# Mutations in a minibinder directed at a Massilia chaperone

The target was a chaperone from Massilia; the sequence used may represent only one of its domains.

Target sequence: MMIEVEETGIAFAVRLCGTQSALARLIKHTPQAVQRWMAAGKPSKVGCKLIALALGGKVTRAQLDPDLFGPLVSV

The starting design was an 86-residue minibinder.

Starting sequence: MSELKKLSEKELEELFENVDVIDDIDVLAELAENPKVYRKIVKKNKERIKKVIREETYKYPKKFGVSDEEIKEEIKEDLEDIDKVQ

In silico complex, binder last:
Amino acid sequence: MMIEVEETGIAFAVRLCGTQSALARLIKHTPQAVQRWMAAGKPSKVGCKLIALALGGKVTRAQLDPDLFGPLVSV
Amino acid sequence: MSELKKLSEKELEELFENVDVIDDIDVLAELAENPKVYRKIVKKNKERIKKVIREETYKYPKKFGVSDEEIKEEIKEDLEDIDKVQ
């Protein structure tokens, strides 16, 4: 039985760009970096900042790494 | 070069026999649309690709909120990823 699974922020960002390679090109990272982030379920800290900026806020840092940037984040 | 996705796997392998073709991280991103060929070319050209990463990756201005130390750490992780390609 398939459980309804929420899409990770990184998976959503990749889908918005079309491919992992398109996202990598957009933020000037290697395809391996994006692949690693997909496997980990979240980008690096730098990746979160760049993706959020590059996609005009359609994906937020909190969506990309909720533990680091989620609702408990201070300044 | 901009039309890499039109080439067959064999044509890509022949084109990338010349390591000078790998001069930009965008070339790597486009090549990755062919994962099998990408892995083979990366494995063969690790040192060239690591040079491109050091010279071309993460030239973002500080106004993006990314410190020099964060950039150095990102570069290190990407270099390690390249070294892991079998």

The site was a largely helical surface of the target, with a loop running from Lys28 through His29 to Thr30. It presented the basic side chains of Arg25, Lys28, Arg36, Lys45 and Lys49 and the nonpolar ones of Pro31, Val46, Leu50 and Leu53. The binder met it mainly with helices 3, 4 and 5.

Nothing was tested at the bench: all structures and effects on binding were computed. Each mutant was compared with its parent, the best design up to that point.

## 1. E77Q and D78N

The mutations E77Q and D78N together were predicted to improve binding. In the parent, Glu77 and Asp78 of binder helix 5 both formed salt bridges with target Arg36, as did Asp81. The neutral replacements gave these up: Gln77 only grazed the target's Arg36 and Ser44, and Asn78 lay loosely against its His29, Thr30, Ala33 and Arg36. Clustered carboxylates repel one another and are costly to strip of water, so the parent may have offered more charge than this arginine could use. The two effects could not be separated, and both mutations were carried forward.

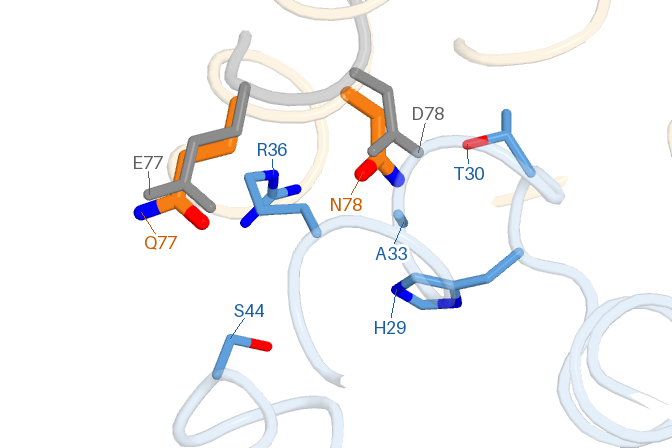
E77Q and D78N near target His29, Thr30 and Arg36, with old side chains in gray, new ones in orange and target residues in blue. In every panel, a dashed line is a polar contact in that particular model; the discussion ignores those that don't recur across predictions.

## 2. I25F, E74R and N78H

With I25F, E74R and N78H, predicted affinity decreased sharply, and the mutant could not be placed reliably on the target. In the parent, Ile25 of helix 3 rested against target Lys28 and His29, while Glu74 of helix 5 hydrogen-bonded to target His29 and Ser44. Three larger side chains around His29 may have caused crowding, and arginine brought positive charge to an already basic surface. No single mutation could be blamed.

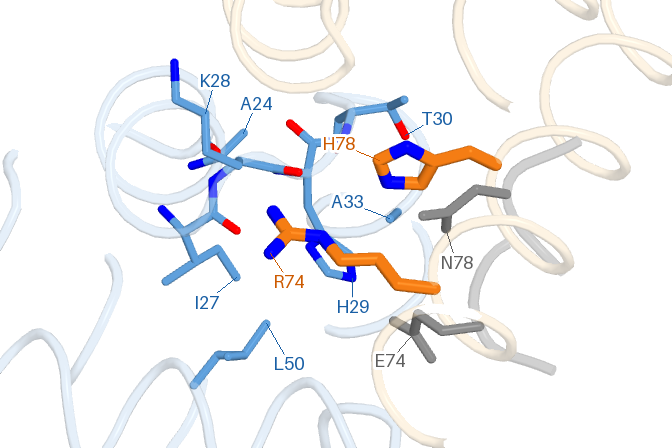
E74R and N78H near target Lys28, His29 and Thr30, with the mutant superposed on the parent's pose.

## 3. I53E and E70D

Combining I53E with E70D was expected to reduce affinity greatly. No dependable complex emerged. Binder Ile53, in helix 4, had lain against target Thr30, and Glu70, in helix 5, had paired with target Lys45 and Lys49. Glutamate put a charge at a packing position, and aspartate shortened the reach toward the lysines; either could have been responsible.

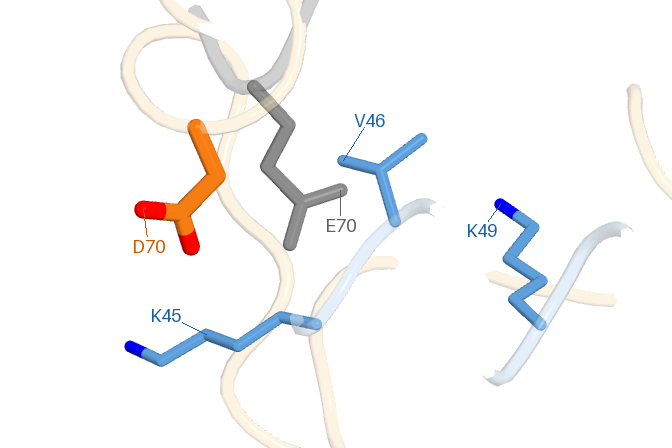
E70D beside target Lys45, Val46 and Lys49.

## 4. E70V and E74R

The mutant carrying E70V and E74R came out far behind in the prediction, with its binding mode unresolved. Valine could not replace the salt bridges from binder Glu70 to target Lys45 and Lys49, and arginine could not accept hydrogen bonds as Glu74 could. Helix 5 probably became a poor match for this basic region, though the share of each mutation was unknown.

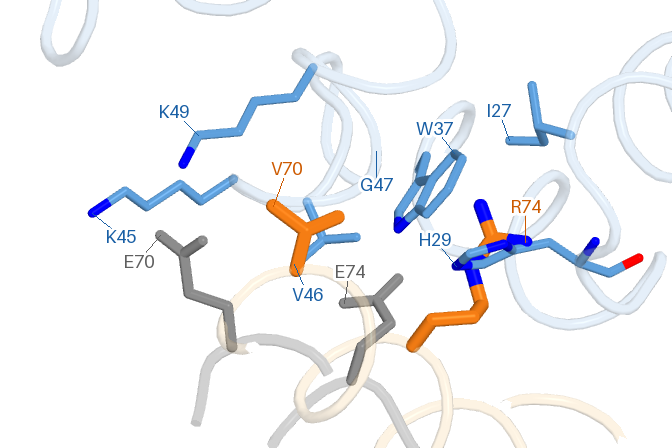
E70V and E74R near target His29, Lys45, Val46 and Lys49, with the mutant superposed on the parent's pose.

## 5. A29V, I53M and E56D

A29V, I53M and E56D were jointly predicted to impair binding. In helix 3, the backbone of binder Ala29 had hydrogen-bonded to target Ser21. Val29 still touched target Ser21 and Arg25 and also reached Ala24, but the hydrogen bond was gone. In helix 4, Met53 kept the contact with target Thr30, and Asp56 made a salt bridge to target Lys28, which Glu56 had only brushed. The branched valine may have fitted poorly where the helix approached the target closely, but it was not tested alone.

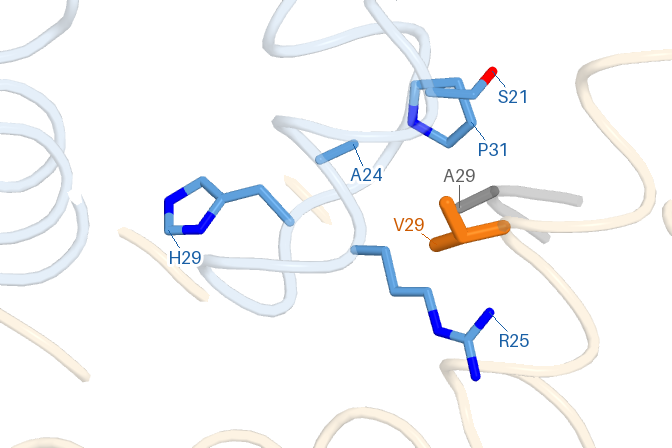
A29V beside target Ser21, Ala24 and Arg25.

## 6. E74R and D81K

Predicted affinity decreased steeply with E74R and D81K, and no trustworthy pose was obtained. Binder Asp81 had leaned on target Gln32 and formed a salt bridge with Arg36, which a lysine would be expected to repel. Glu74, the partner of target His29 and Ser44, was lost as well. Reversing both charges probably set helix 5 against the target's own positive charge.

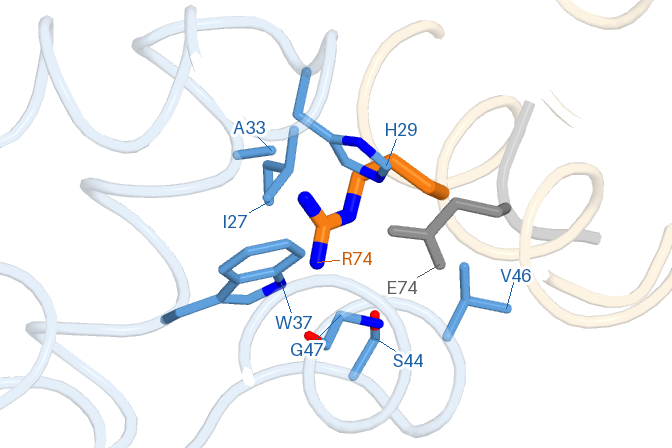
E74R near target His29, Ser44 and Val46, with the mutant superposed on the parent's pose.

## 7. I25E and K63I

I25E with K63I was predicted to impair binding severely, leaving the position of the binder uncertain. Binder Ile25 had supplied a nonpolar surface for target Lys28 and His29, whereas Lys63, in helix 4, had no consistent partner on the target. A glutamate near Lys28 might look complementary, but it would be a poor substitute for that packing. A contribution from K63I could not be excluded.

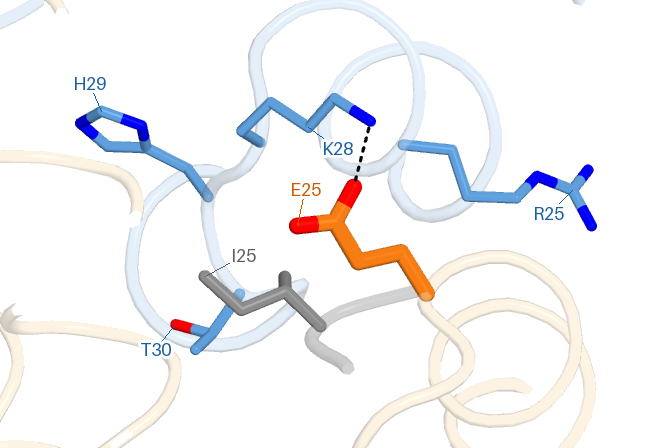
I25E beside target Lys28, His29 and Thr30.

## 8. P61A

The single mutation P61A was expected to enhance affinity substantially. Pro61, in binder helix 4, had made no stable contact, and Ala61 only skimmed target Leu50. The larger changes lay elsewhere: binder Thr57 and Tyr60 gained hydrogen bonds to the backbone of target Lys28 and Leu26, respectively, although the bond between binder Ala29 and target Ser21 was lost. Proline lacks the amide hydrogen needed for regular helical bonding, so alanine may have let helix 4 settle better against the target. This mutant became the parent.

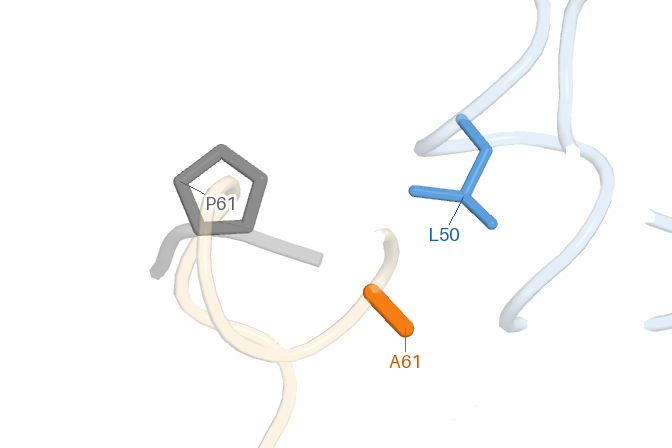
P61A near target Leu50, with the earlier binder superposed on the new pose.

## 9. Q77K and D81V

Q77K and D81V put the mutant far behind in the prediction, without a reliable pose. In the new parent, binder Asp81 hydrogen-bonded to target Thr30 and the backbone of Ala33, besides pairing with Arg36. A valine side chain could do none of this. Lysine in place of Gln77, which had lightly touched Arg36, may have added repulsion.

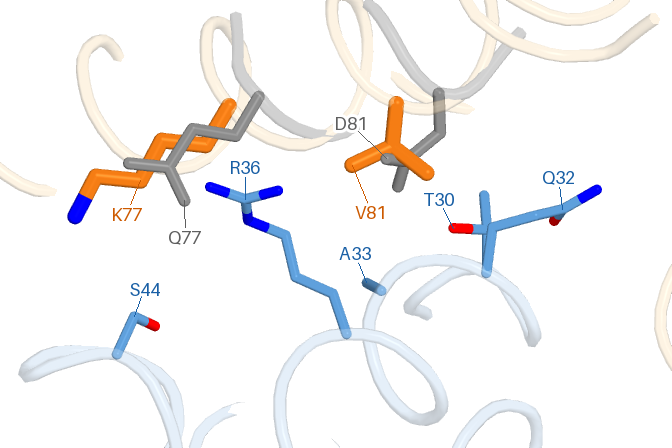
Q77K and D81V near target Thr30, Gln32, Ala33 and Arg36.

## 10. E30Q

With E30Q alone, predicted affinity decreased. Glu30 of binder helix 3 had formed a salt bridge with target Arg25, but Gln30 held no lasting contact. Binder Ile25 and Asn78 also stopped packing against target His29. Because glutamine is nearly the same shape as glutamate, the result suggested that the charge was useful here.

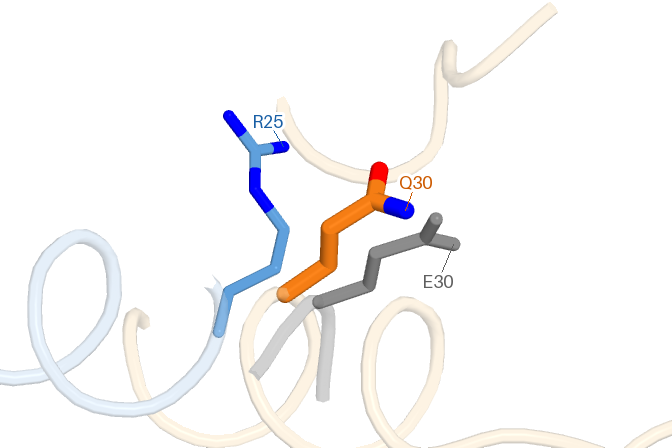
E30Q beside target Arg25.

## 11. F64L and E74K

The pair F64L and E74K was expected to reduce affinity markedly, and the modelled complex was too uncertain to interpret. Phe64, in binder helix 4, had covered target Leu50 and Leu53, and leucine offered a smaller surface. Lysine, like arginine, removed the carboxylate that had engaged target His29 and Ser44. Since every mutant lacking Glu74 had fared badly, this one said little about Phe64.

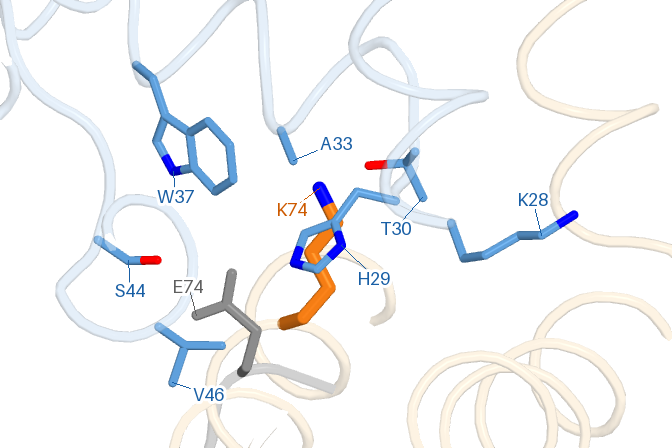
E74K near target His29, Ser44 and Val46, with the mutant superposed on the parent's pose.

## 12. E33Q

E33Q left predicted affinity essentially unchanged, and the parent was retained. Glu33 of binder helix 3 had only fleeting contact with target Thr19 and Ser21, and Gln33 had no steady partner. Unlike Glu30, this glutamate was not paired with a basic target residue, which may explain why its charge was dispensable.

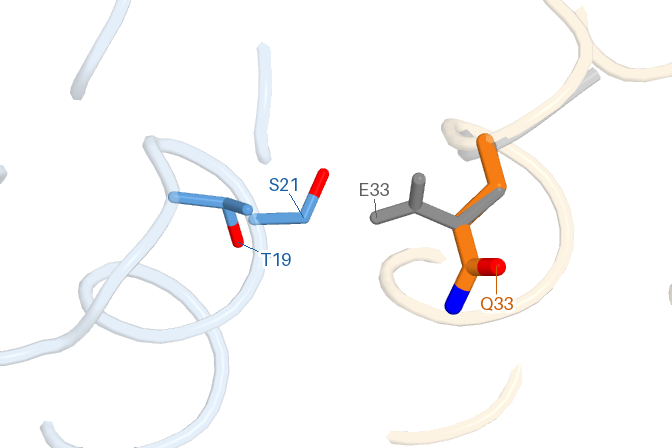
E33Q near target Thr19 and Ser21.

## 13. M1E

The M1E mutant came out level with the parent in the prediction and was not carried forward. Neither residue at the binder's N-terminus engaged the target. Contacts elsewhere shifted without net effect, including loss of the salt bridge from binder Glu30 to target Arg25 and gain of a hydrogen bond from binder Asn78 to target Arg36. This cautioned against reading too much into any one modelled contact.

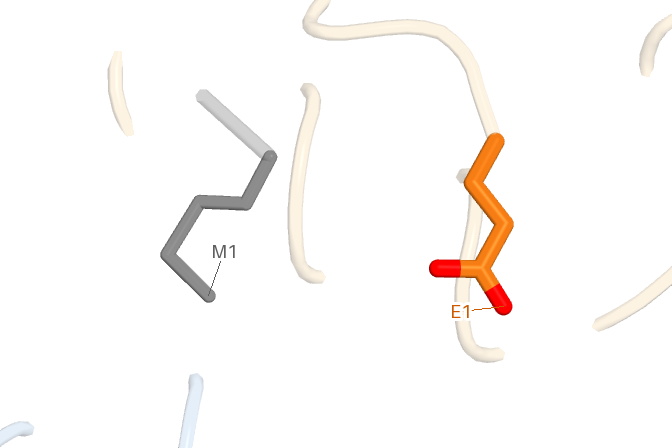
M1E, with the earlier binder superposed on the new pose and no target residue close enough to be drawn.

## 14. E74L

On its own, E74L was predicted to impair binding strongly, and no convincing pose remained. Leucine could in principle have packed against target His29 and Val46 as binder Glu74 did, but it could not hydrogen-bond to His29 or Ser44. Because leucine is uncharged, introducing positive charge was not necessary for the damage. Loss of the carboxylate was the simplest explanation common to the leucine, lysine and arginine mutants.

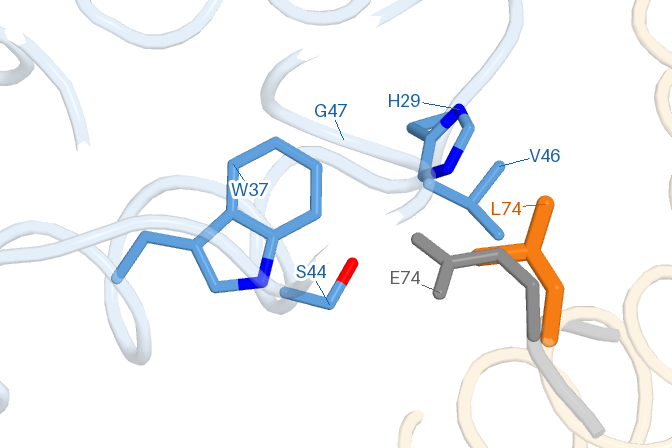
E74L beside target His29, Ser44 and Val46.

## 15. I82R

I82R caused a large decrease in predicted affinity. Ile82, in binder helix 5, had packed against target Thr30, whereas Arg82 made only glancing contact with Thr30 and Gln32. Across the interface, binder Leu28 lost contact with target Pro31, and binder Tyr38 lost its hydrogen bond to target Gln32. A long, charged side chain may have disturbed the fit around this part of the target.

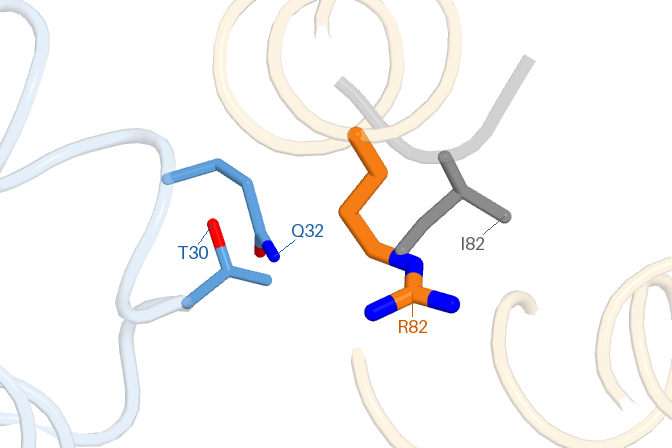
I82R beside target Thr30 and Gln32.

## 16. E30L and D81N

Together, E30L and D81N were expected to reduce affinity heavily, and the binder could not be docked with confidence. The mutations removed the charges that had paired binder Glu30 with target Arg25 and binder Asp81 with target Arg36. Asparagine preserved the shape of aspartate and some capacity for hydrogen bonding, but apparently this was not enough once Glu30 was also gone. The cost of D81N alone remained unknown.

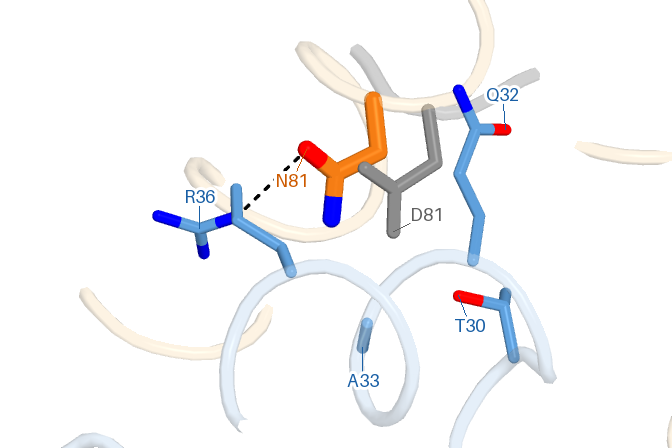
D81N near target Thr30, Gln32, Ala33 and Arg36.

## 17. E13I, T57V and N78Q

With E13I, T57V and N78Q, predicted affinity increased. Binder position 13, in helix 2, made no steady target contact before or after. Val57 gave up the hydrogen bond from Thr57 to the backbone of target Lys28 and only brushed Lys28 and His29. Gln78 kept the hydrogen bonds that Asn78 had made to the side chain and backbone of target Thr30, added one to His29 and packed against Ala33. Binder Ala29 regained its bond to target Ser21, while binder Asp81 lost those to Thr30 and Ala33, and Ile82 left Thr30. The longer reach of glutamine was a plausible source of the gain, although no mutant isolated it. All three mutations were kept.

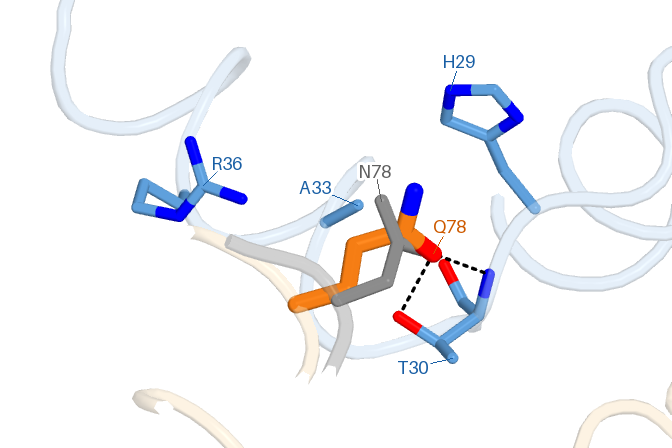
N78Q beside target His29, Thr30, Ala33 and Arg36.

## The best design and what the target favored

Mutant 17 was the best design overall. It differed from the start by E13I, T57V, P61A, E77Q and D78Q, came out far ahead of it in the prediction, and had a confidently modelled interface.

Final sequence: MSELKKLSEKELIELFENVDVIDDIDVLAELAENPKVYRKIVKKNKERIKKVIREEVYKYAKKFGVSDEEIKEEIKQQLEDIDKVQ

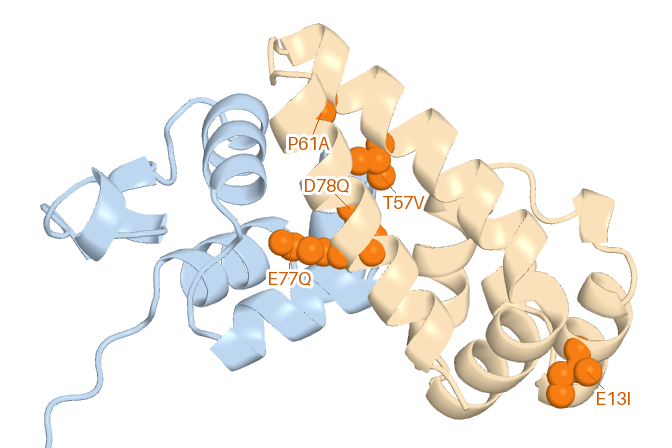
The final complex, with the target in pale blue, the binder in pale orange and side chains that differ from the start as orange spheres.

The predictions favored a binder with well-placed acidic side chains. The clearest case was Glu74, which hydrogen-bonded to target His29 and Ser44. Glu30 near target Arg25 was preferred to glutamine, although its salt bridge was absent from the final model. Binder Glu70 and Asp81, paired with target Lys45 and Arg36, also appeared worth keeping, but were only mutated in combination. More negative charge was not always favored: the best design had neutral glutamines at 77 and 78, bonding to target Arg36 and to His29 and Thr30, respectively.

Nonpolar and aromatic side chains carried much of the remaining interface. Binder Ile25 and Ile53 lay against the target loop from Lys28 to Thr30; Leu28, Ala32 and Tyr38 met target Pro31; and Tyr60, Phe64 and Val66 covered the region of target Ile27, Val46, Leu50 and Leu53. These rested on modelled contacts more than on isolated mutations. Alanine at binder position 61 was strongly favored over proline, and a small residue at 29 seemed prudent.

The predictions argued against proline at 61, loss of the carboxylate at 74 and arginine at 82. With less certainty, they also disfavored charge at the packing positions 25 and 53, and other basic residues on the face of helix 5 that met the target.